User: The target is bacterial dihydrofolate reductase: MRISAIAAIDQRGVLGKNNTIPWHLPADLKYFKKITLNHAVVMGSKTYASIGKPLPHRTNIILSKNPKYSAEGCLVFSSPKESIDYAKNHGIEEFFVIGGAQIFKAFWPSITKIYLTKIDTIVEGGDTWFPSLGSEWTLTNSDCFTADEKNPYDYCFCEYIKHNG

The starting design is an 82-residue minibinder: ELSEEKEERLEELAEYYFDRFRKRLEEFREESKDGKELSKETVRAVYFTFLNTFILVDDDDIYDEFMDLAQEEYEKVLKELQ

Structure prediction before any mutation:
Amino acid sequence: MRISAIAAIDQRGVLGKNNTIPWHLPADLKYFKKITLNHAVVMGSKTYASIGKPLPHRTNIILSKNPKYSAEGCLVFSSPKESIDYAKNHGIEEFFVIGGAQIFKAFWPSITKIYLTKIDTIVEGGDTWFPSLGSEWTLTNSDCFTADEKNPYDYCFCEYIKHNG
Amino acid sequence: ELSEEKEERLEELAEYYFDRFRKRLEEFREESKDGKELSKETVRAVYFTFLNTFILVDDDDIYDEFMDLAQEEYEKVLKELQ
């Protein structure tokens, strides 16, 4: 089973500000849907609260330490290990970590592939960051686009794979 | 244009997302202990968050119609900021 992260960041690695996403980039959201469709997605309860509904056609997993937490249409686990064990036992081939920042950090040792959209903007006062990519990560694909009428930023869809050296 | 079913879905989704948008803005106002006014930048970021969620969850063949209603709601909120 592969465990992948998928995220969009500004030029400085910012994921968000004040529990908001300070850009609207439809092309990235379509890419996110394309990559994650028919797979499992795992998120924190704050991220789920922001979305408000299960993502269609995906196995929705929420991590929460609250044993009474539940969400209709979603699976709830208390740890990364429990969610990974469930996914393995149910034949899930790829498992997408979609955020927030605490969830990326919690799964970081287990993530072996990253889908990272780099948006050509700088968020003033950003307070949430994607983890830094060290030398163990190799860029394997980069597909770049210029701004258009609906997508007001330049952006690149990047893929990284973790290697042993 | 839109079928009766799609018009009903559009109305339901607009109510859902616009209520969430305004409720989130009130949370920002309540978190401000000094009575800080909402900035246009903050309102825009919250608005974008709900537009993004619509695309992720509910985006189908009513996207253009939803965006027209969303822009109207956003402009109303900006006028209310005075």

How does it sit on the target?

Reply: The binder's second helix supplies most of the interface, running along the target's T20 to H24 loop and on to target L29 and F32. The first helix reaches target N18, T20 and the stretch from A49 to K53. All structures and outcomes here are computed, not measured. Each trial is compared with the reference, the best design so far.

User: What happens with E41D and D58Y?

Reply: Binder E41 has no stable target contact, while D58, in the loop after helix 2, forms a salt bridge with target K53. The pair comes out level in the prediction and is not kept. Y58 hydrogen-bonds to K53 and, through its backbone, to target K33, so one polar contact may stand in for another.

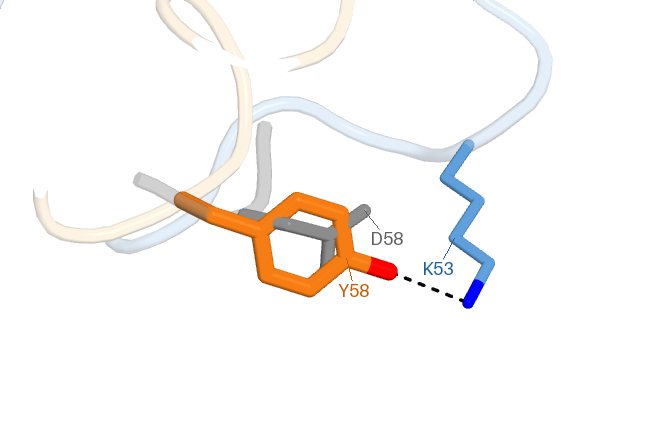
D58Y beside target K53, with the old side chain gray, the new one orange and the target blue. The close-ups each come from a single predicted structure, whose polar contacts are dashed; the text counts only contacts that most of the models share.

User: What about I55V with L56I?

Reply: Both sit late in helix 2. I55 lies against target H24, P26 and L29, its backbone bonded to K33, and L56 rests on target L29 and F32. This variant comes out behind. V55 shifts to target L29, F32 and L55, while I56 only grazes the target. Side-chain shape probably matters here, since both replacements are still hydrophobic.

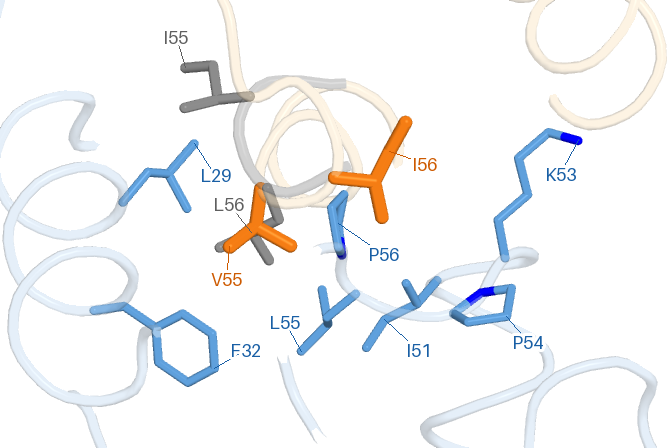
I55V and L56I among target L29, F32, I51 and K53 to P56.

User: And L13Y with T49F?

Reply: L13 in helix 1 brushes target K53, and T49 in helix 2 hydrogen-bonds to the backbone of target I21. The prediction puts this pair far behind, with no reliable placement of the binder. Phenylalanine lacks threonine's hydroxyl and may crowd the target loop, though L13Y could also contribute.

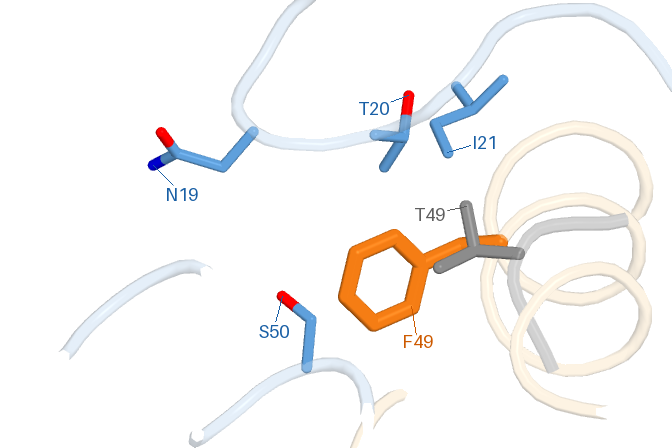
T49F with target N19, T20, I21 and S50.

User: How do R24Q and D58L fare?

Reply: R24 in helix 1 skims target N18 and N19, and D58 pairs with target K53. The design falls behind the reference. Q24 just reaches N19, and L58 makes a backbone hydrogen bond to target K33. Leucine offers K53 no polar partner, a possible cost that cannot be separated from R24Q.

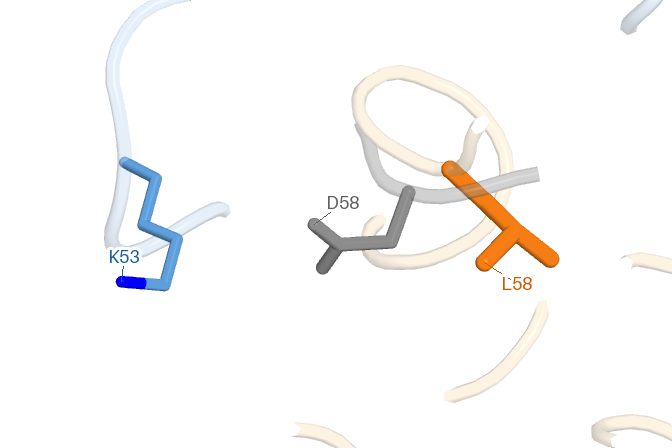
D58L near target K53.

User: What do L51A and D64E do?

Reply: L51 in helix 2 leans on target H24, while D64 in helix 3 hardly reaches target K150. Together the mutations come out far behind, and the complex has no dependable predicted arrangement. Alanine may be too small to cover the histidine ring, but this trial alone cannot assign the loss.

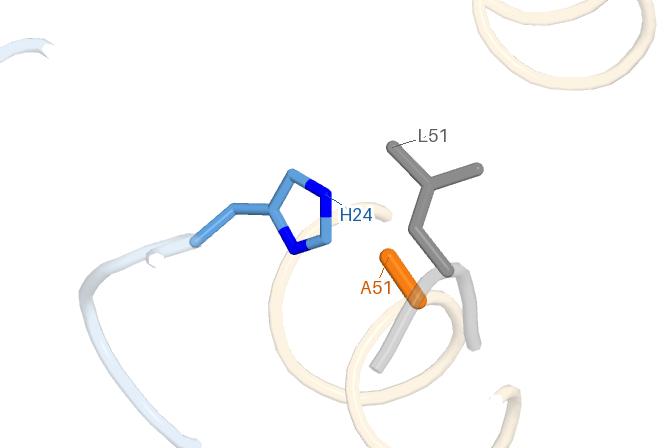
L51A next to target H24.

User: What about R20Q alone?

Reply: From helix 1, R20 hydrogen-bonds to the backbone of target A49 and S50. Glutamine lands far behind in the prediction. It holds no lasting target contact, and a new salt bridge from binder D60 to target K33 does not compensate. Arginine's long reach and multiple donors probably suit the carbonyls at the end of this target helix.

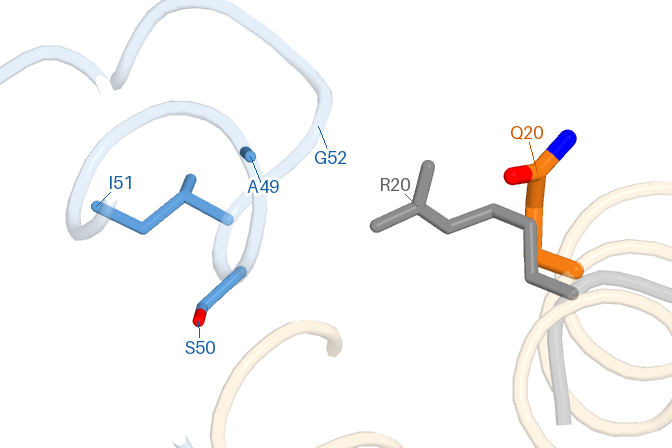
R20Q with target A49, S50, I51 and G52.

User: And R20D?

Reply: This replaces the same arginine, bonded to target A49 and S50, and it also comes out far behind. D20 finds no steady partner, and binder Y16 and F28 lose their packing, although binder T53 gains a bond to target S50 and binder D59 meets target P56 and H57. A short, negative side chain cannot donate to carbonyls, which likely loosens helix 1.

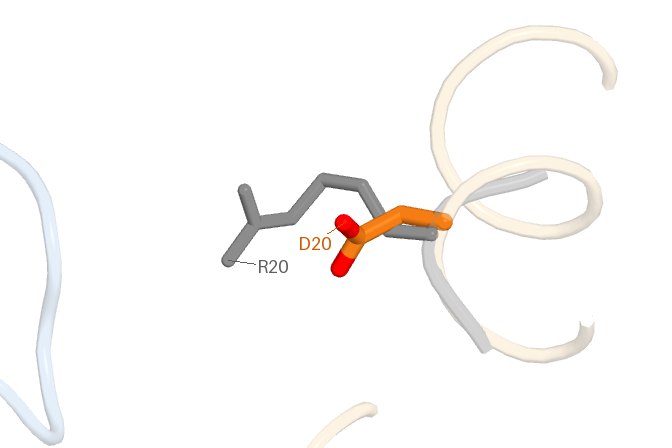
R20D, with the old binder laid onto the new pose and no target residue near enough to draw.

User: How does L51R with I55L do?

Reply: L51 contacts target H24, and I55 spans target H24, P26 and L29. The variant ends up far behind, with no trustworthy pose from which to read contacts. A long, charged side chain may fit poorly beside H24, but leucine's different branching at binder position 55 could matter too.

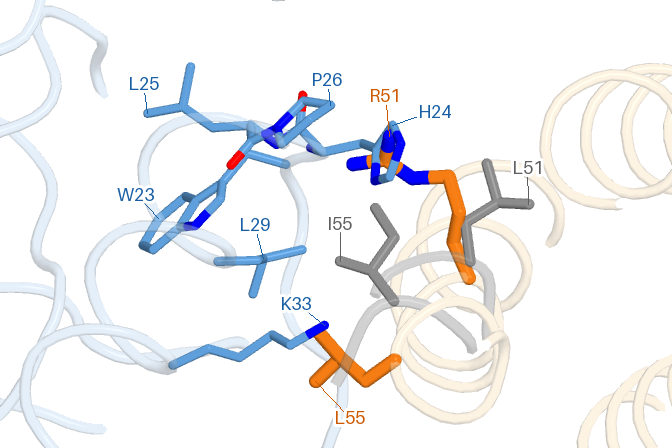
L51R and I55L, laid onto the earlier design's pose, with target W23 to P26, L29 and K33.

User: What comes of L56M and D58V?

Reply: L56 sits on target L29 and F32, and D58 bridges to target K53. The prediction places the pair behind. M56 keeps F32 but trades L29 for target I51, V58 bonds through its backbone to target K33, and binder I55 leaves target P26. Either the rearranged packing or the nonpolar residue near K53 might be responsible.

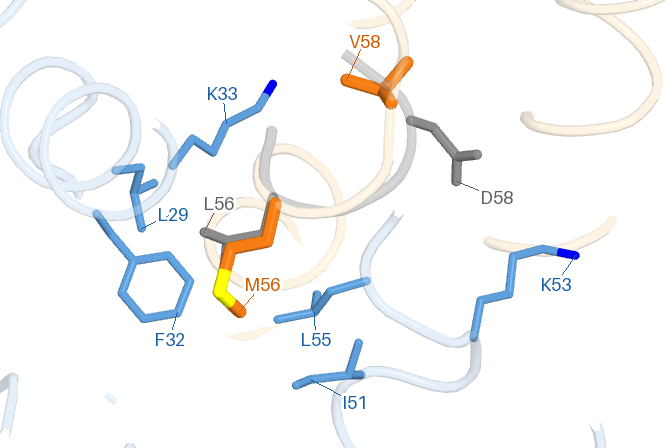
L56M and D58V with target L29, F32, K33, I51, K53 and L55.

User: And F48K with L56Y?

Reply: F48 in helix 2 covers target W23 and H24, while L56 meets target L29 and F32. This combination comes out far behind. K48 touches target P22 and W23 but not H24, and Y56 moves to target K53 and P56. Two hydrophobic contacts are disturbed at once, plausibly explaining the size of the drop.

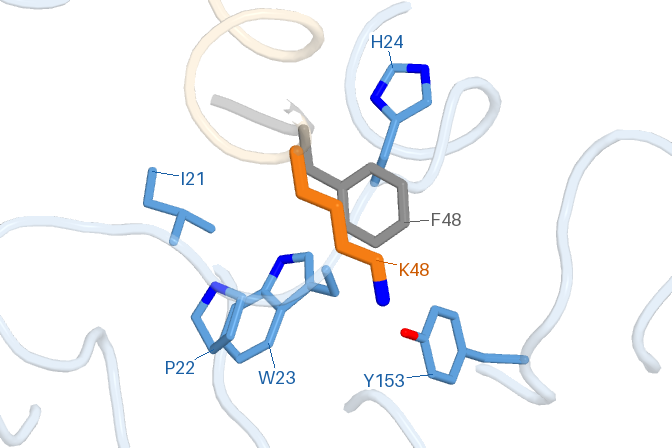
F48K with target I21 to H24 and Y153.

User: What about R24K and I55M?

Reply: R24 only skims target N18 and N19. I55 touches target H24, P26 and L29, with a backbone bond to K33. The pair comes out ahead in the prediction and becomes the reference. Binder K24 has no stable contact, while M55 lies along target P26, L29 and K30. Flexible, unbranched methionine may follow that target helix more closely, though neither mutation is tested alone.

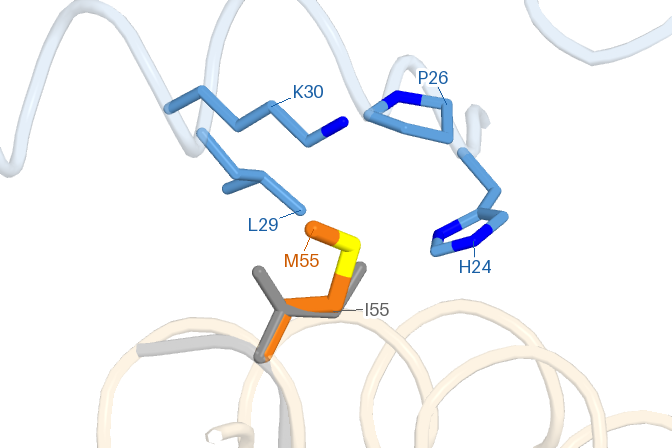
I55M with target H24, P26, L29 and K30.

User: From there, what do F48M and Y63H do?

Reply: In this reference, F48 rests on target P22, W23 and H24, and Y63 in helix 3 hydrogen-bonds to H24. The result is about even, so neither is carried forward. M48 keeps the same partners, while H63 has no steady one. Binder position 48 seems to need hydrophobic bulk more than an aromatic ring.

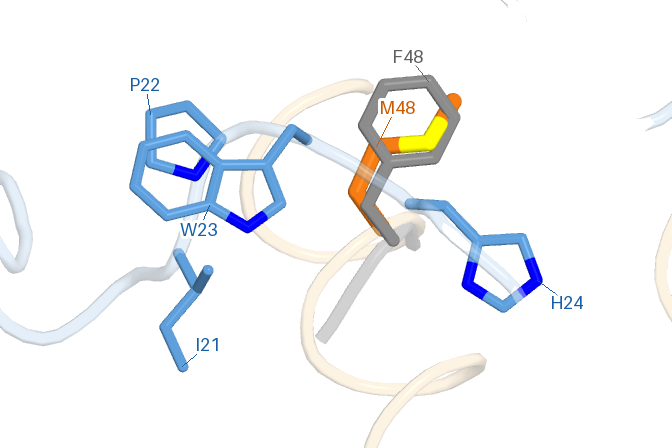
F48M against target I21, P22, W23 and H24.

User: How about R20Y with L51V?

Reply: Here R20 bonds to the backbone of target S50, and L51 lies against target H24. The variant falls far behind. Both new residues keep those contacts, and binder A45 loses target P22, so the contacts do little to explain so large a drop.

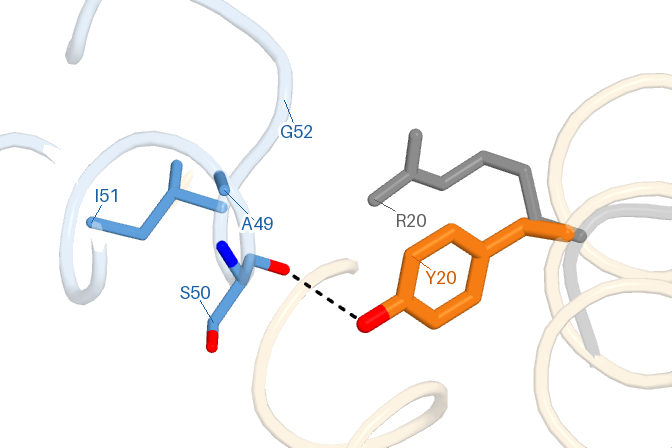
R20Y beside target A49, S50, I51 and G52.

User: And L51F with N52D?

Reply: L51 touches target H24. Its neighbor N52 hydrogen-bonds to H24 and the backbone of target W23, and rests against target L29. In the prediction, this pair is far behind. F51 has no stable contact, and D52 holds only H24. Aspartate lacks asparagine's amide donor, which may cost the backbone bond, and phenylalanine may not fit leucine's space.

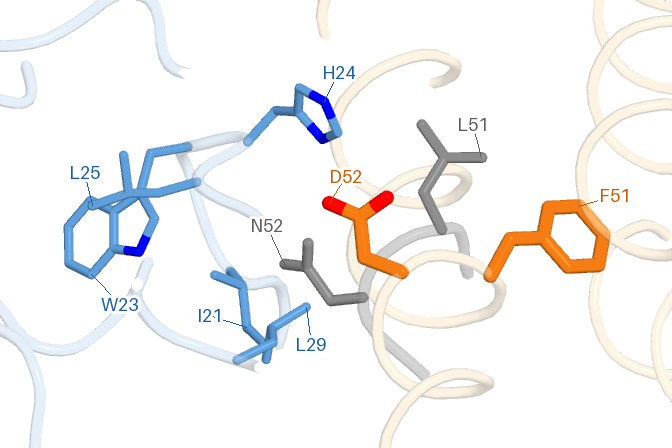
L51F and N52D with target I21, W23, H24, L25 and L29.

User: What does D64E do by itself?

Reply: In the current reference, D64 forms a salt bridge with target K150. The mutation leaves the prediction essentially unchanged and is not kept. E64 makes the same bridge, so either acid appears to serve. That points to L51A as the likelier cause of the earlier drop with D64E, although the reference has since changed.

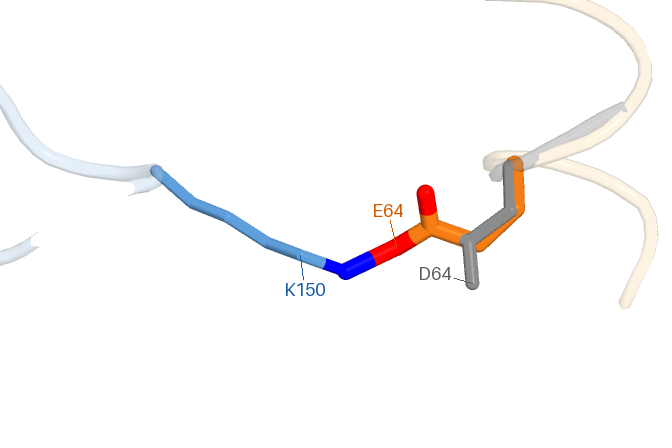
D64E with target K150.

User: What about T53N?

Reply: Binder T53, in helix 2, sits against target I51. Asparagine comes out ahead and joins R24K and I55M in the reference. N53 retains I51 and adds hydrogen bonds to both the backbone and side chain of target S50, probably because its amide reaches farther than threonine's hydroxyl. Binder L13, Y16 and Y17 gain contacts with target K53, G52 and I51, respectively. Binder D58 loses its salt bridge, suggesting that the bridge is dispensable.

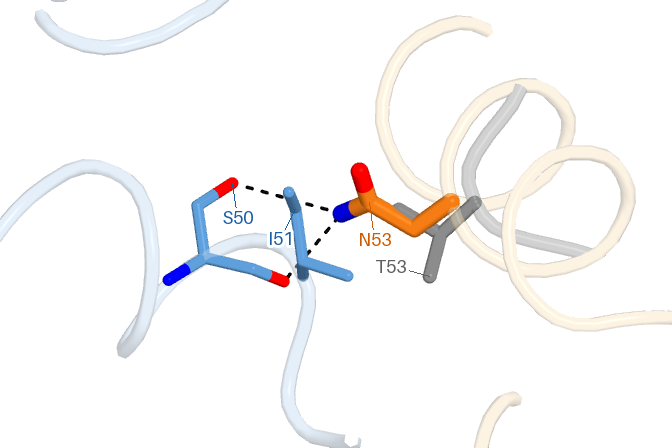
T53N with target S50 and I51.

User: And Y16E with R20V?

Reply: Y16 in helix 1 lies on target K53 and bonds to the backbone of G52, while R20 bonds to the backbone of target A49 and S50. The pair comes out far behind. E16 merely grazes K53, V20 has no steady contact, and binder L13, Y17 and N53 also lose interactions. This fits a need for arginine at binder position 20, though removing the tyrosine may add to the loss.

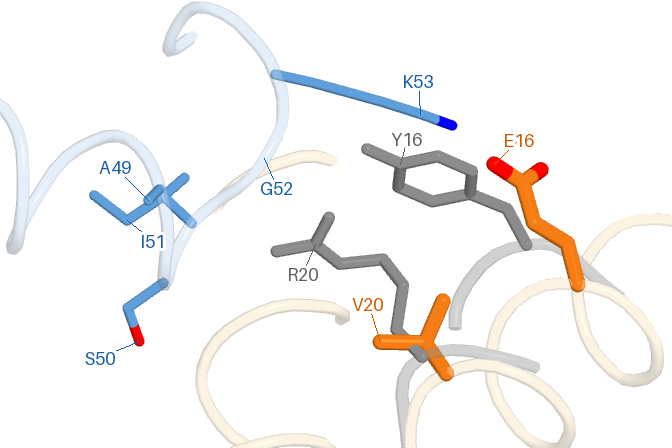
Y16E and R20V with target A49 to K53.

User: Which design is best overall?

Reply: The one carrying R24K, I55M and T53N, which comes out far ahead of the start and has a confidently predicted interface: ELSEEKEERLEELAEYYFDRFRKKLEEFREESKDGKELSKETVRAVYFTFLNNFMLVDDDDIYDEFMDLAQEEYEKVLKELQ

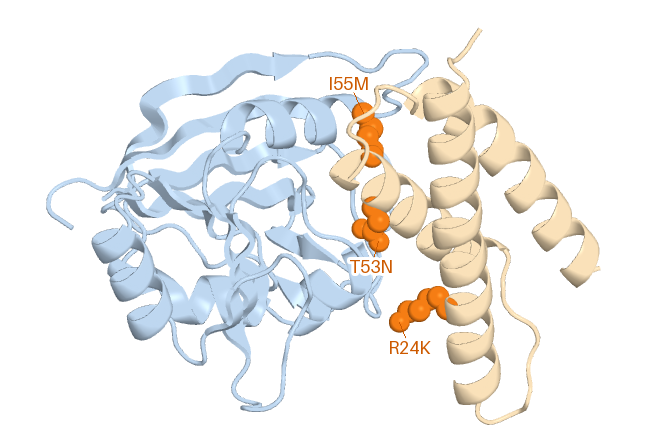
The whole final complex, with the target pale blue, the binder pale orange and the side chains changed by R24K, I55M and T53N as orange spheres.

User: What does this target want from a binder?

Reply: The predictions favor hydrogen bonds to the target's exposed backbone, flanked by well-fitted hydrophobic side chains. The clearest evidence, from single mutations, supports arginine at binder position 20 and asparagine at 53, both addressing target S50. Binder Y16 and Y17 extend that backbone bonding to target G52 and I51.

Paired mutations suggest the rest. Along the target's I21 to H24 loop, the predictions favor the small hydrogen-bond donors T49 and N52 on the binder, with leucine at 51 and phenylalanine or methionine at 48. Against the target helix bearing L29 and F32, they favor methionine at 55 and leucine at 56. Either acid at 64 suits target K150.

The changes to avoid are replacing binder R20 and, less certainly, altering L51 or L56, putting bulk at 49, adding charge at 48 or 52, or placing an aliphatic side chain at 58.